Engineer: The target is peptide methionine sulfoxide reductase MsrA from bacteria. Its site mixes aromatic rings with charged and polar groups, so how does a binder cover the greasy surface while satisfying the polar atoms it buries?

Target: MNKTEKAVFGGGCFWCTEAIFKRVKGVVSVTPGYAGGEVPHPTYEQVCRGTTGHAEVIEVEYDPQVVSYADLLQVFWYAHDPTTLDRQGNDIGKQYRSIILYASEEQKKQAEASLKNADQSGMFQKPIVTRVEKLEAFFPAEDYHMDYFANNPDQPYCRAVISPKVQHFLRDHMDVLKESD

Starting nanobody, numbered sequentially along the chain: EVQLVESGGGLVQPGGSLRLSCAASGFTFFYRDVIGWVRRAPGKGEELVARLFPYIGETSYADSVKGRFTISADISKNTAYLQMNSLRVEDTAVYYCAKGLIAYYGDDNYFDRWGQGTLVTVSS

Computed backbone of the complex, before any changes:
Amino acid sequence: MNKTEKAVFGGGCFWCTEAIFKRVKGVVSVTPGYAGGEVPHPTYEQVCRGTTGHAEVIEVEYDPQVVSYADLLQVFWYAHDPTTLDRQGNDIGKQYRSIILYASEEQKKQAEASLKNADQSGMFQKPIVTRVEKLEAFFPAEDYHMDYFANNPDQPYCRAVISPKVQHFLRDHMDVLKESD
Amino acid sequence: EVQLVESGGGLVQPGGSLRLSCAASGFTFFYRDVIGWVRRAPGKGEELVARLFPYIGETSYADSVKGRFTISADISKNTAYLQMNSLRVEDTAVYYCAKGLIAYYGDDNYFDRWGQGTLVTVSS
Repeated sequence: MNKTEKAVFGGGCFWCTEAIFKRVKGVVSVTPGYAGGEVPHPTYEQVCRGTTGHAEVIEVEYDPQVVSYADLLQVFWYAHDPTTLDRQGNDIGKQYRSIILYASEEQKKQAEASLKNADQSGMFQKPIVTRVEKLEAFFPAEDYHMDYFANNPDQPYCRAVISPKVQHFLRDHMDVLKESD
Repeated sequence: EVQLVESGGGLVQPGGSLRLSCAASGFTFFYRDVIGWVRRAPGKGEELVARLFPYIGETSYADSVKGRFTISADISKNTAYLQMNSLRVEDTAVYYCAKGLIAYYGDDNYFDRWGQGTLVTVSS
């Protein structure tokens, strides 16, 4: 039984980020939730309307013997557009912001280095606007959000927005994926 | 405060047309919204006649109105519409605009806000 570690990221809709990170080798579990705001115990409806200051985020539990925090940061850059302030595609608002919430000074150091490297790499046409902030509290989302894309593939948002992003990621990054899917 | 206000109802002869409007205030339509038109006819329960995902553009219709009714939205005016053509006497009802979040999508969408309704009477 390996010790696991946790990382918290926001990159737009947490259904999409959950779907991608669940496919990553070494990831044990992914929990969608809310973080980065001040309202305790927020509901999905409150966060969706932008009244809480929270971002939609995922908490990634991973085996550090298989995948490193730095590796997860690379997945993060590939999984969303980190160049759009307070939005991800057509999802507009602070709740959809690109954000890394660090739980330790080591995570902070690695996140800042990864951001600098990604920004300098030329992989994006615009500057990276991702926030690197201290994780204060993580609030798990309501149970019906767990594994939402897998459970709701025919839902119009899932078909129109999530499925293309997931398929693009899977085609381009097969080397980081779990074998069973 | 979040409000939906319908307009455009009235009396029309069979075969005629009406356009219902649903003006939203207290919020702006966003990517996660679902808009529906629900009608209640005398002696009948509620019927979801049309449904729209305003930004995605996907629509669906009850069999009873398919081909005759068209749901649409003008995002810049924060308004949804129901164009009703080839109206029949059985289309007589109070028509309600409703909205909900796409997260609760299923065969029967959850709607969390409702307008007060507008009466459509189809009579010769």

Analyst: All structures and outcomes here are computed, so experiments might disagree. Initially, the binder's Arg32 pairs with target Glu56 and Asp91, CDR2 lies against target Pro156 and Tyr157, and CDR3 reaches target Trp15, Tyr44 and Tyr144.

Engineer: What is your verdict on I56M/Y104I?

Analyst: Unfavourable; predicted binding drops sharply. Ile56 in CDR2 originally rests on target Pro156 and Tyr157, while Tyr104 in CDR3 hydrogen-bonds to target Tyr144. The mutant has no reliable pose, and neither mutation can be blamed alone.

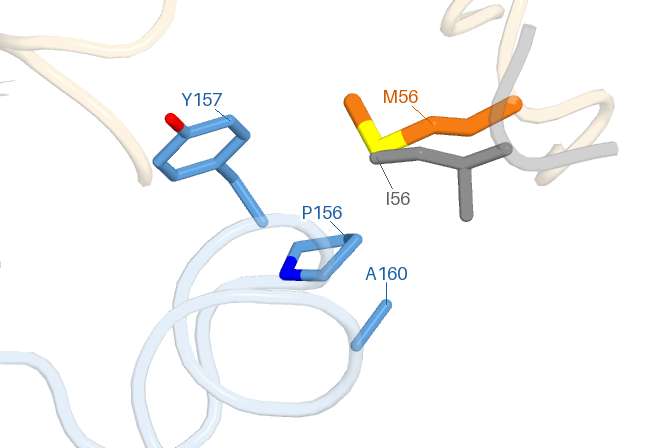
I56M beside target Pro156, Tyr157 and Ala160, with the old side chain gray, the new orange and target residues blue. Dashes in these pictures mark polar contacts in a single prediction; the text counts only contacts that most of the models share.

Engineer: Does R32Y strengthen binding?

Analyst: No, modelled binding gets far weaker. Besides its salt bridges, this CDR1 arginine hydrogen-bonds to target Tyr44 and touches Cys13, Tyr96 and Tyr157. Tyrosine lacks the charge, which may be why no convincing complex emerges.

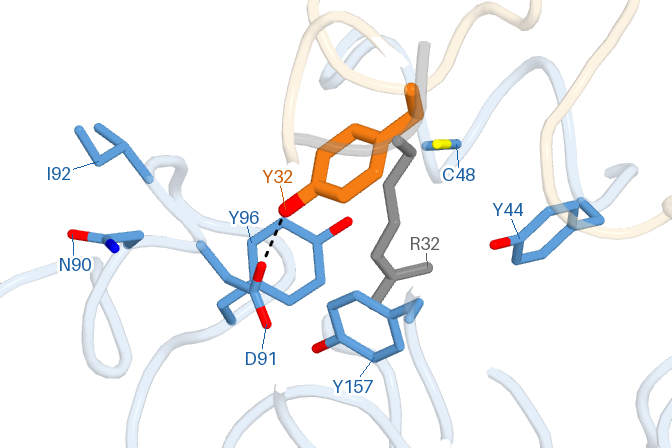
R32Y among target Tyr44, Asp91, Tyr96 and Tyr157.

Engineer: Is R32T/D33I likely to hurt the interaction?

Analyst: Yes, it is predicted to hurt badly, leaving the binder's placement uncertain. Both CDR1 charges go, removing Arg32's salt bridges and the one from Asp33 to target Arg49.

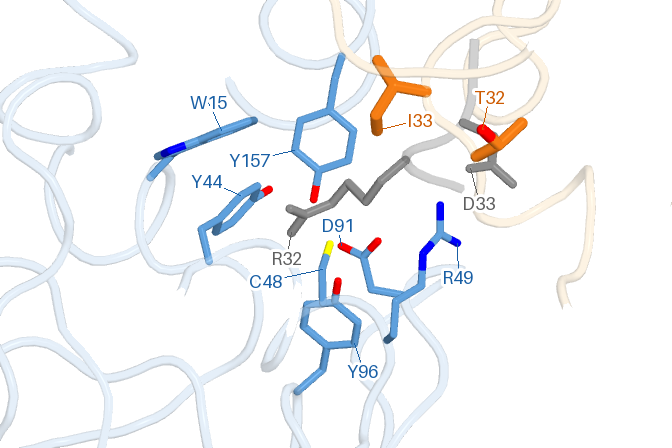
R32T/D33I laid onto the earlier design's pose, near target Arg49 and Asp91.

Engineer: With R32L, would the complex be more or less stable?

Analyst: Far less stable in the prediction, with no dependable pose. Leucine could lie against aromatic rings but cannot pair with target Asp91, suggesting that hydrophobic contact is insufficient here.

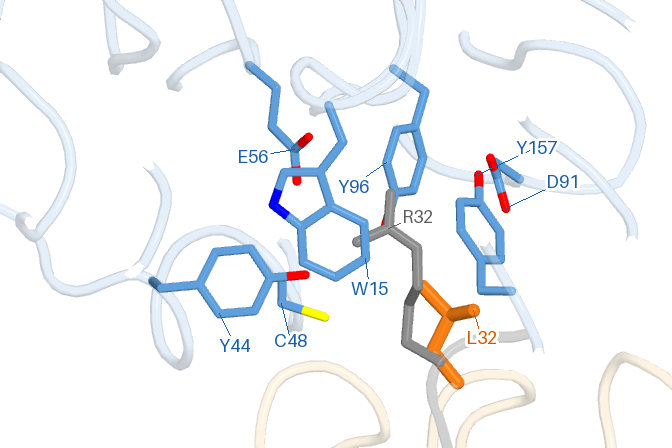
R32L among target Tyr44, Glu56, Asp91 and Tyr157.

Engineer: Describe the change in predicted affinity from Y55N/Y104H.

Analyst: It rises, making this the best design so far. In CDR2, Tyr55 has no lasting contact, whereas Asn55 hydrogen-bonds to target Asn90 and Asp91 and touches Tyr157. The binder's His104 keeps the hydrogen bond and packing with target Tyr144. The new bonds offer a plausible explanation, though neither mutation is tested alone. Both carry forward.

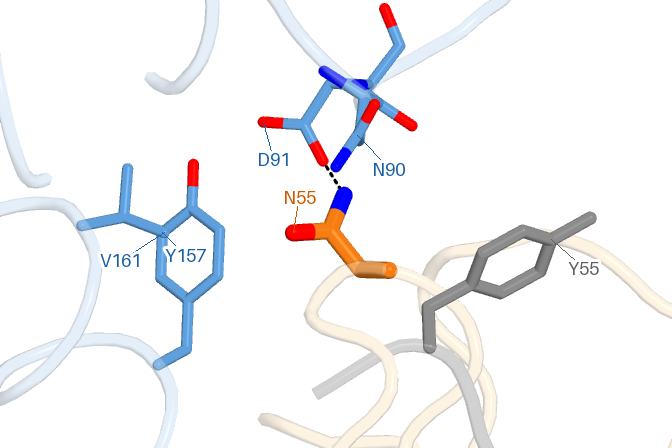
Y55N beside target Asn90, Asp91 and Tyr157.

Engineer: True or false: R32L/Y105M changes binding very little.

Analyst: False; computed binding deteriorates severely, and no trustworthy pose remains. The binder gives up Arg32's bridge to target Asp91 and the CDR3 ring that rests on target Pro156. The earlier R32L result suggests that mutation could suffice.

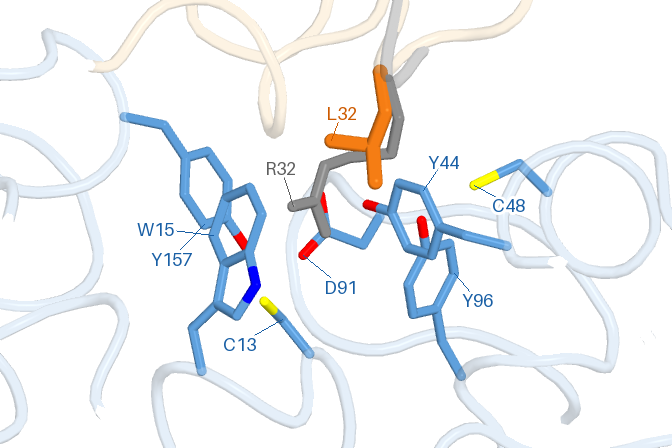
R32L among target Trp15, Tyr44, Asp91 and Tyr157.

Engineer: What verdict would you give E58K?

Analyst: Unfavourable; predicted binding goes down. Glu58 in CDR2 pairs with target Arg159, while lysine finds no steady partner. Its positive charge is probably unwelcome near that arginine.

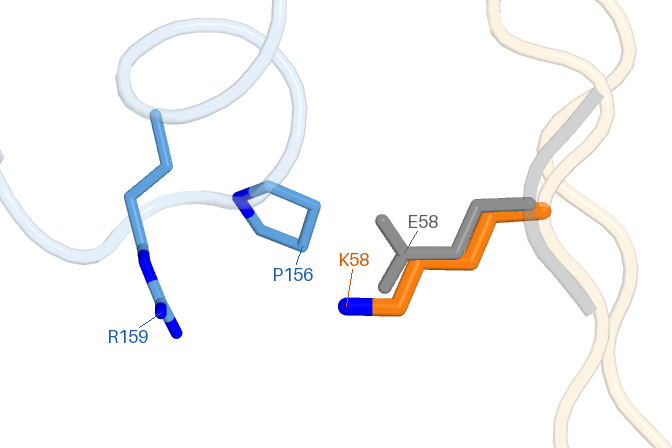
E58K near target Pro156 and Arg159.

Engineer: Does I56N strengthen binding?

Analyst: No, it is predicted to be much weaker, without a reliable pose. The binder's Ile56 covers target Pro156, Tyr157 and Ala160, a largely nonpolar patch that probably compensates an amide poorly for shedding water.

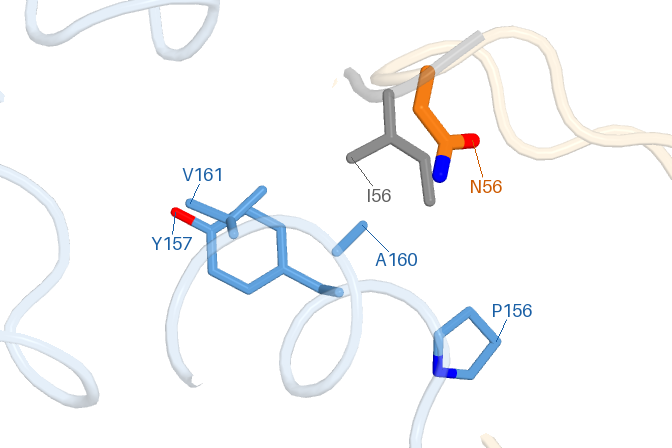
I56N beside target Pro156, Tyr157 and Ala160.

Engineer: Is E58D likely to hurt?

Analyst: No, it is predicted to help, and it joins the best design so far. The shorter acid touches target Pro156 and loses the salt bridge to Arg159. That bridge therefore seems dispensable, although the contacts do not clearly explain the gain.

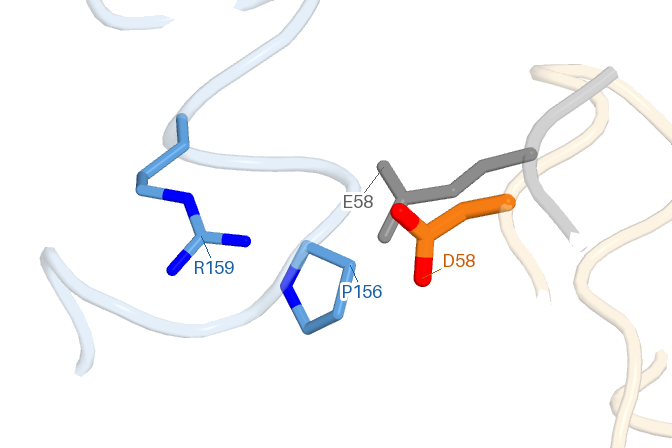
E58D near target Pro156 and Arg159.

Engineer: Would N55W/R113N make the complex more or less stable?

Analyst: Much less stable, as modelled. The binder's Asn55 bonds to target Asp91 and touches Tyr157, and Arg113 in CDR3 pairs with target Glu45. Neither replacement holds a contact. Tryptophan may be too bulky, but the two effects are entangled.

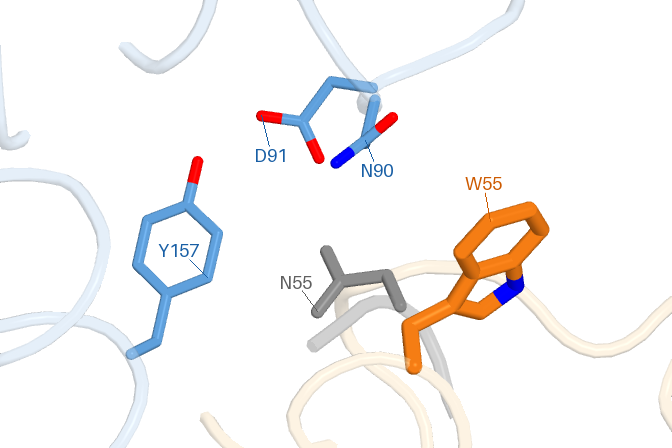
N55W beside target Asn90, Asp91 and Tyr157.

Engineer: How does predicted affinity respond to F53Y/R113E?

Analyst: It holds steady, and the pair is not kept. Either ring at CDR2 position 53 rests on target Pro156. The bridge to target Glu45 disappears, as does binder Asn55's bond to target Asp91. Neither looks essential, which points tentatively to tryptophan as the previous design's problem.

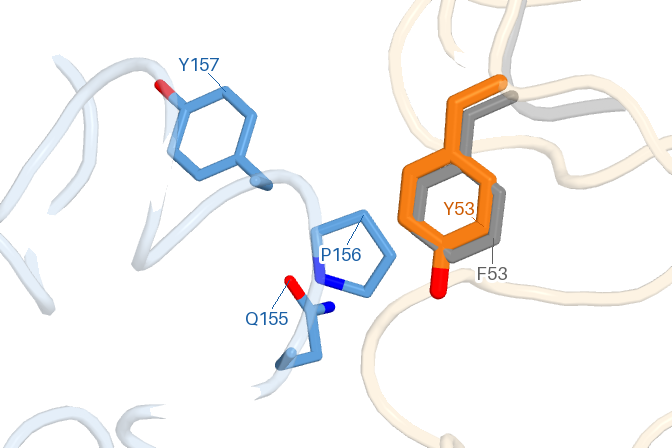
F53Y beside target Gln155, Pro156 and Tyr157.

Engineer: True or false: Y31N changes binding very little.

Analyst: False; predicted binding improves greatly, giving a new best design so far. Tyr31 in CDR1 simply leans on target Ile92, whereas asparagine hydrogen-bonds to that residue's backbone and touches target Tyr96. A small amide seems to fit this loop better, even though binder Phe30 leaves target Cys48 and Arg49, and binder Arg32 loses its bond to target Tyr44.

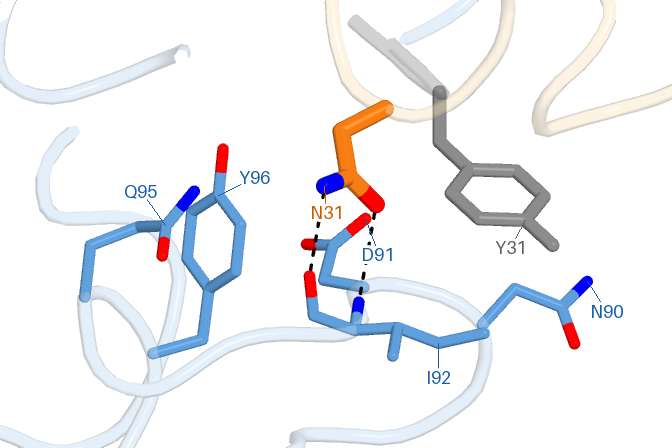
Y31N near target Asn90, Ile92 and Tyr96.

Engineer: What is the verdict on A103I?

Analyst: Unfavourable; computed binding goes down. Ala103 in CDR3 touches target Trp15 and Tyr44, and its backbone bonds to target Tyr148. Isoleucine keeps these and adds packing against target Tyr144, His145 and Tyr148. The contacts alone do not explain the decline, though a branched side chain may crowd this aromatic recess.

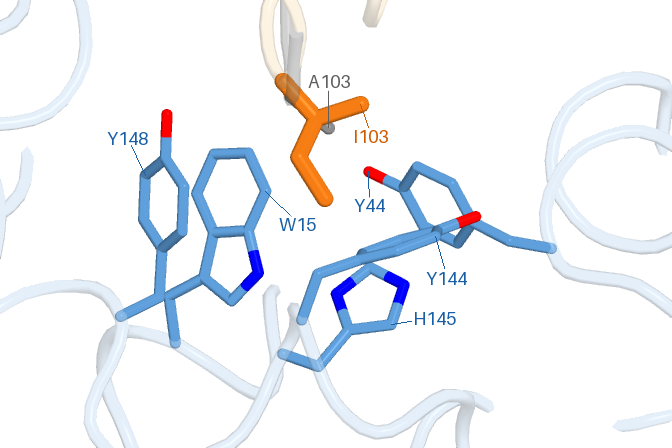
A103I among target Trp15, Tyr44, Tyr144, His145 and Tyr148.

Engineer: Does F30L/N55G strengthen binding?

Analyst: No, modelled binding weakens. CDR1 position 30 shifts from target Ile92 to Cys48 and Arg49. Glycine retains a backbone bond to target Asn90 but lacks the side chain that bonds to Asn90 and Asp91. The binder's Asn31 also trades target Ile92 and Tyr96 for Asn90, so the cost could have several sources.

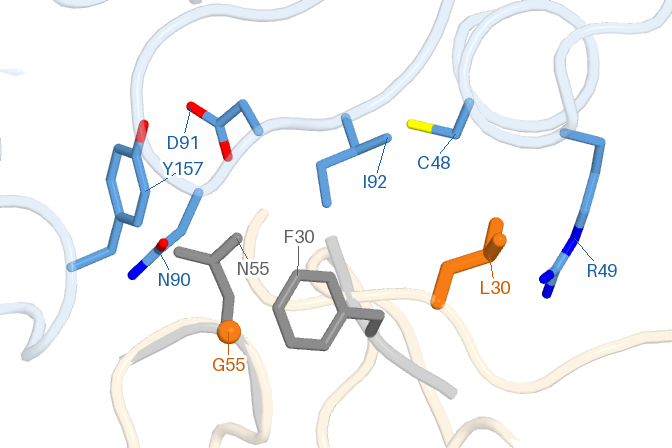
F30L/N55G near target Cys48, Arg49, Asn90, Asp91 and Ile92.

Engineer: Is F30Y/L101N likely to hurt?

Analyst: No, the predicted interaction stays about the same, and neither mutation is kept. The binder's Tyr30 still touches target Ile92 and adds a bond to the backbone of Asn90. In CDR3, Asn101 retains leucine's contact with target Tyr44 but loses Glu45. The effects may be small or may cancel.

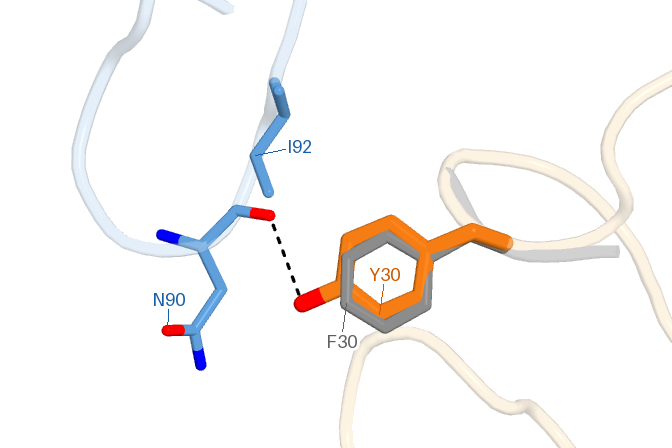
F30Y beside target Asn90 and Ile92.

Engineer: With R32G, would the complex be more or less stable?

Analyst: Far less stable, by prediction. Here the arginine bridges to target Asp91, bonds to Tyr157 and fits among Cys13, Cys48 and Tyr96. Glycine keeps none of this, and binder Asn31 and Asn55 lose contacts too, suggesting that the arginine helps position them.

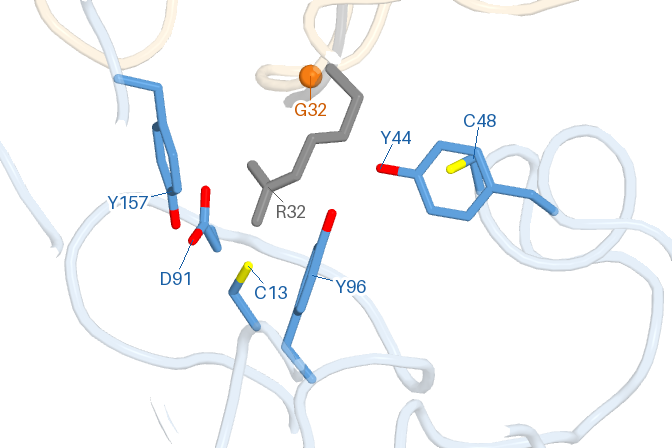
R32G among target Cys13, Cys48, Asp91, Tyr96 and Tyr157.

Engineer: Which design is best overall?

Analyst: The one carrying Y31N/Y55N/E58D/Y104H. It is predicted to bind far better than the start, with a confidently modelled interface.

Its sequence: EVQLVESGGGLVQPGGSLRLSCAASGFTFFNRDVIGWVRRAPGKGEELVARLFPNIGDTSYADSVKGRFTISADISKNTAYLQMNSLRVEDTAVYYCAKGLIAHYGDDNYFDRWGQGTLVTVSS

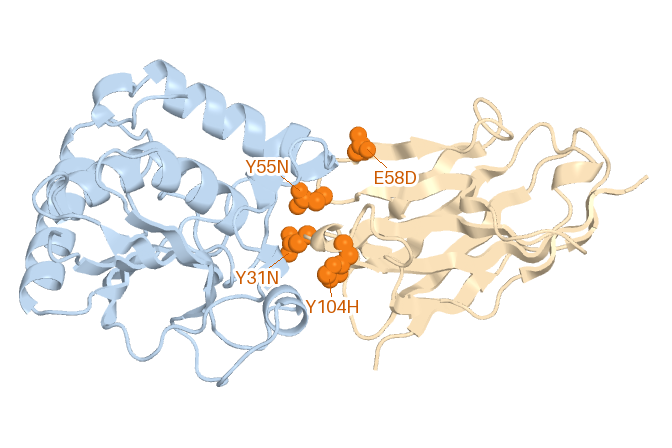
The whole final complex, with the target pale blue, the binder pale orange and side chains that differ from the start as orange spheres.

Engineer: What does this target want from a binder?

Analyst: The predictions favour arginine at binder position 32, reaching past aromatic rings to target Asp91. They favour small hydrogen-bonding side chains along the target loop from Asn90 to Ile92: asparagine at binder position 31 and, less directly supported, at 55. The binder's hydrophobic Ile56 suits the patch around target Pro156, with a short acid nearby at binder position 58, while small Ala103 in CDR3 suits the recess by target Trp15 and Tyr44.

On the binder, they argue against replacing Arg32, making position 56 polar, putting a positive charge at 58, or adding bulk at 103 and probably 55. Fit appears to matter more than extra contacts or peripheral salt bridges.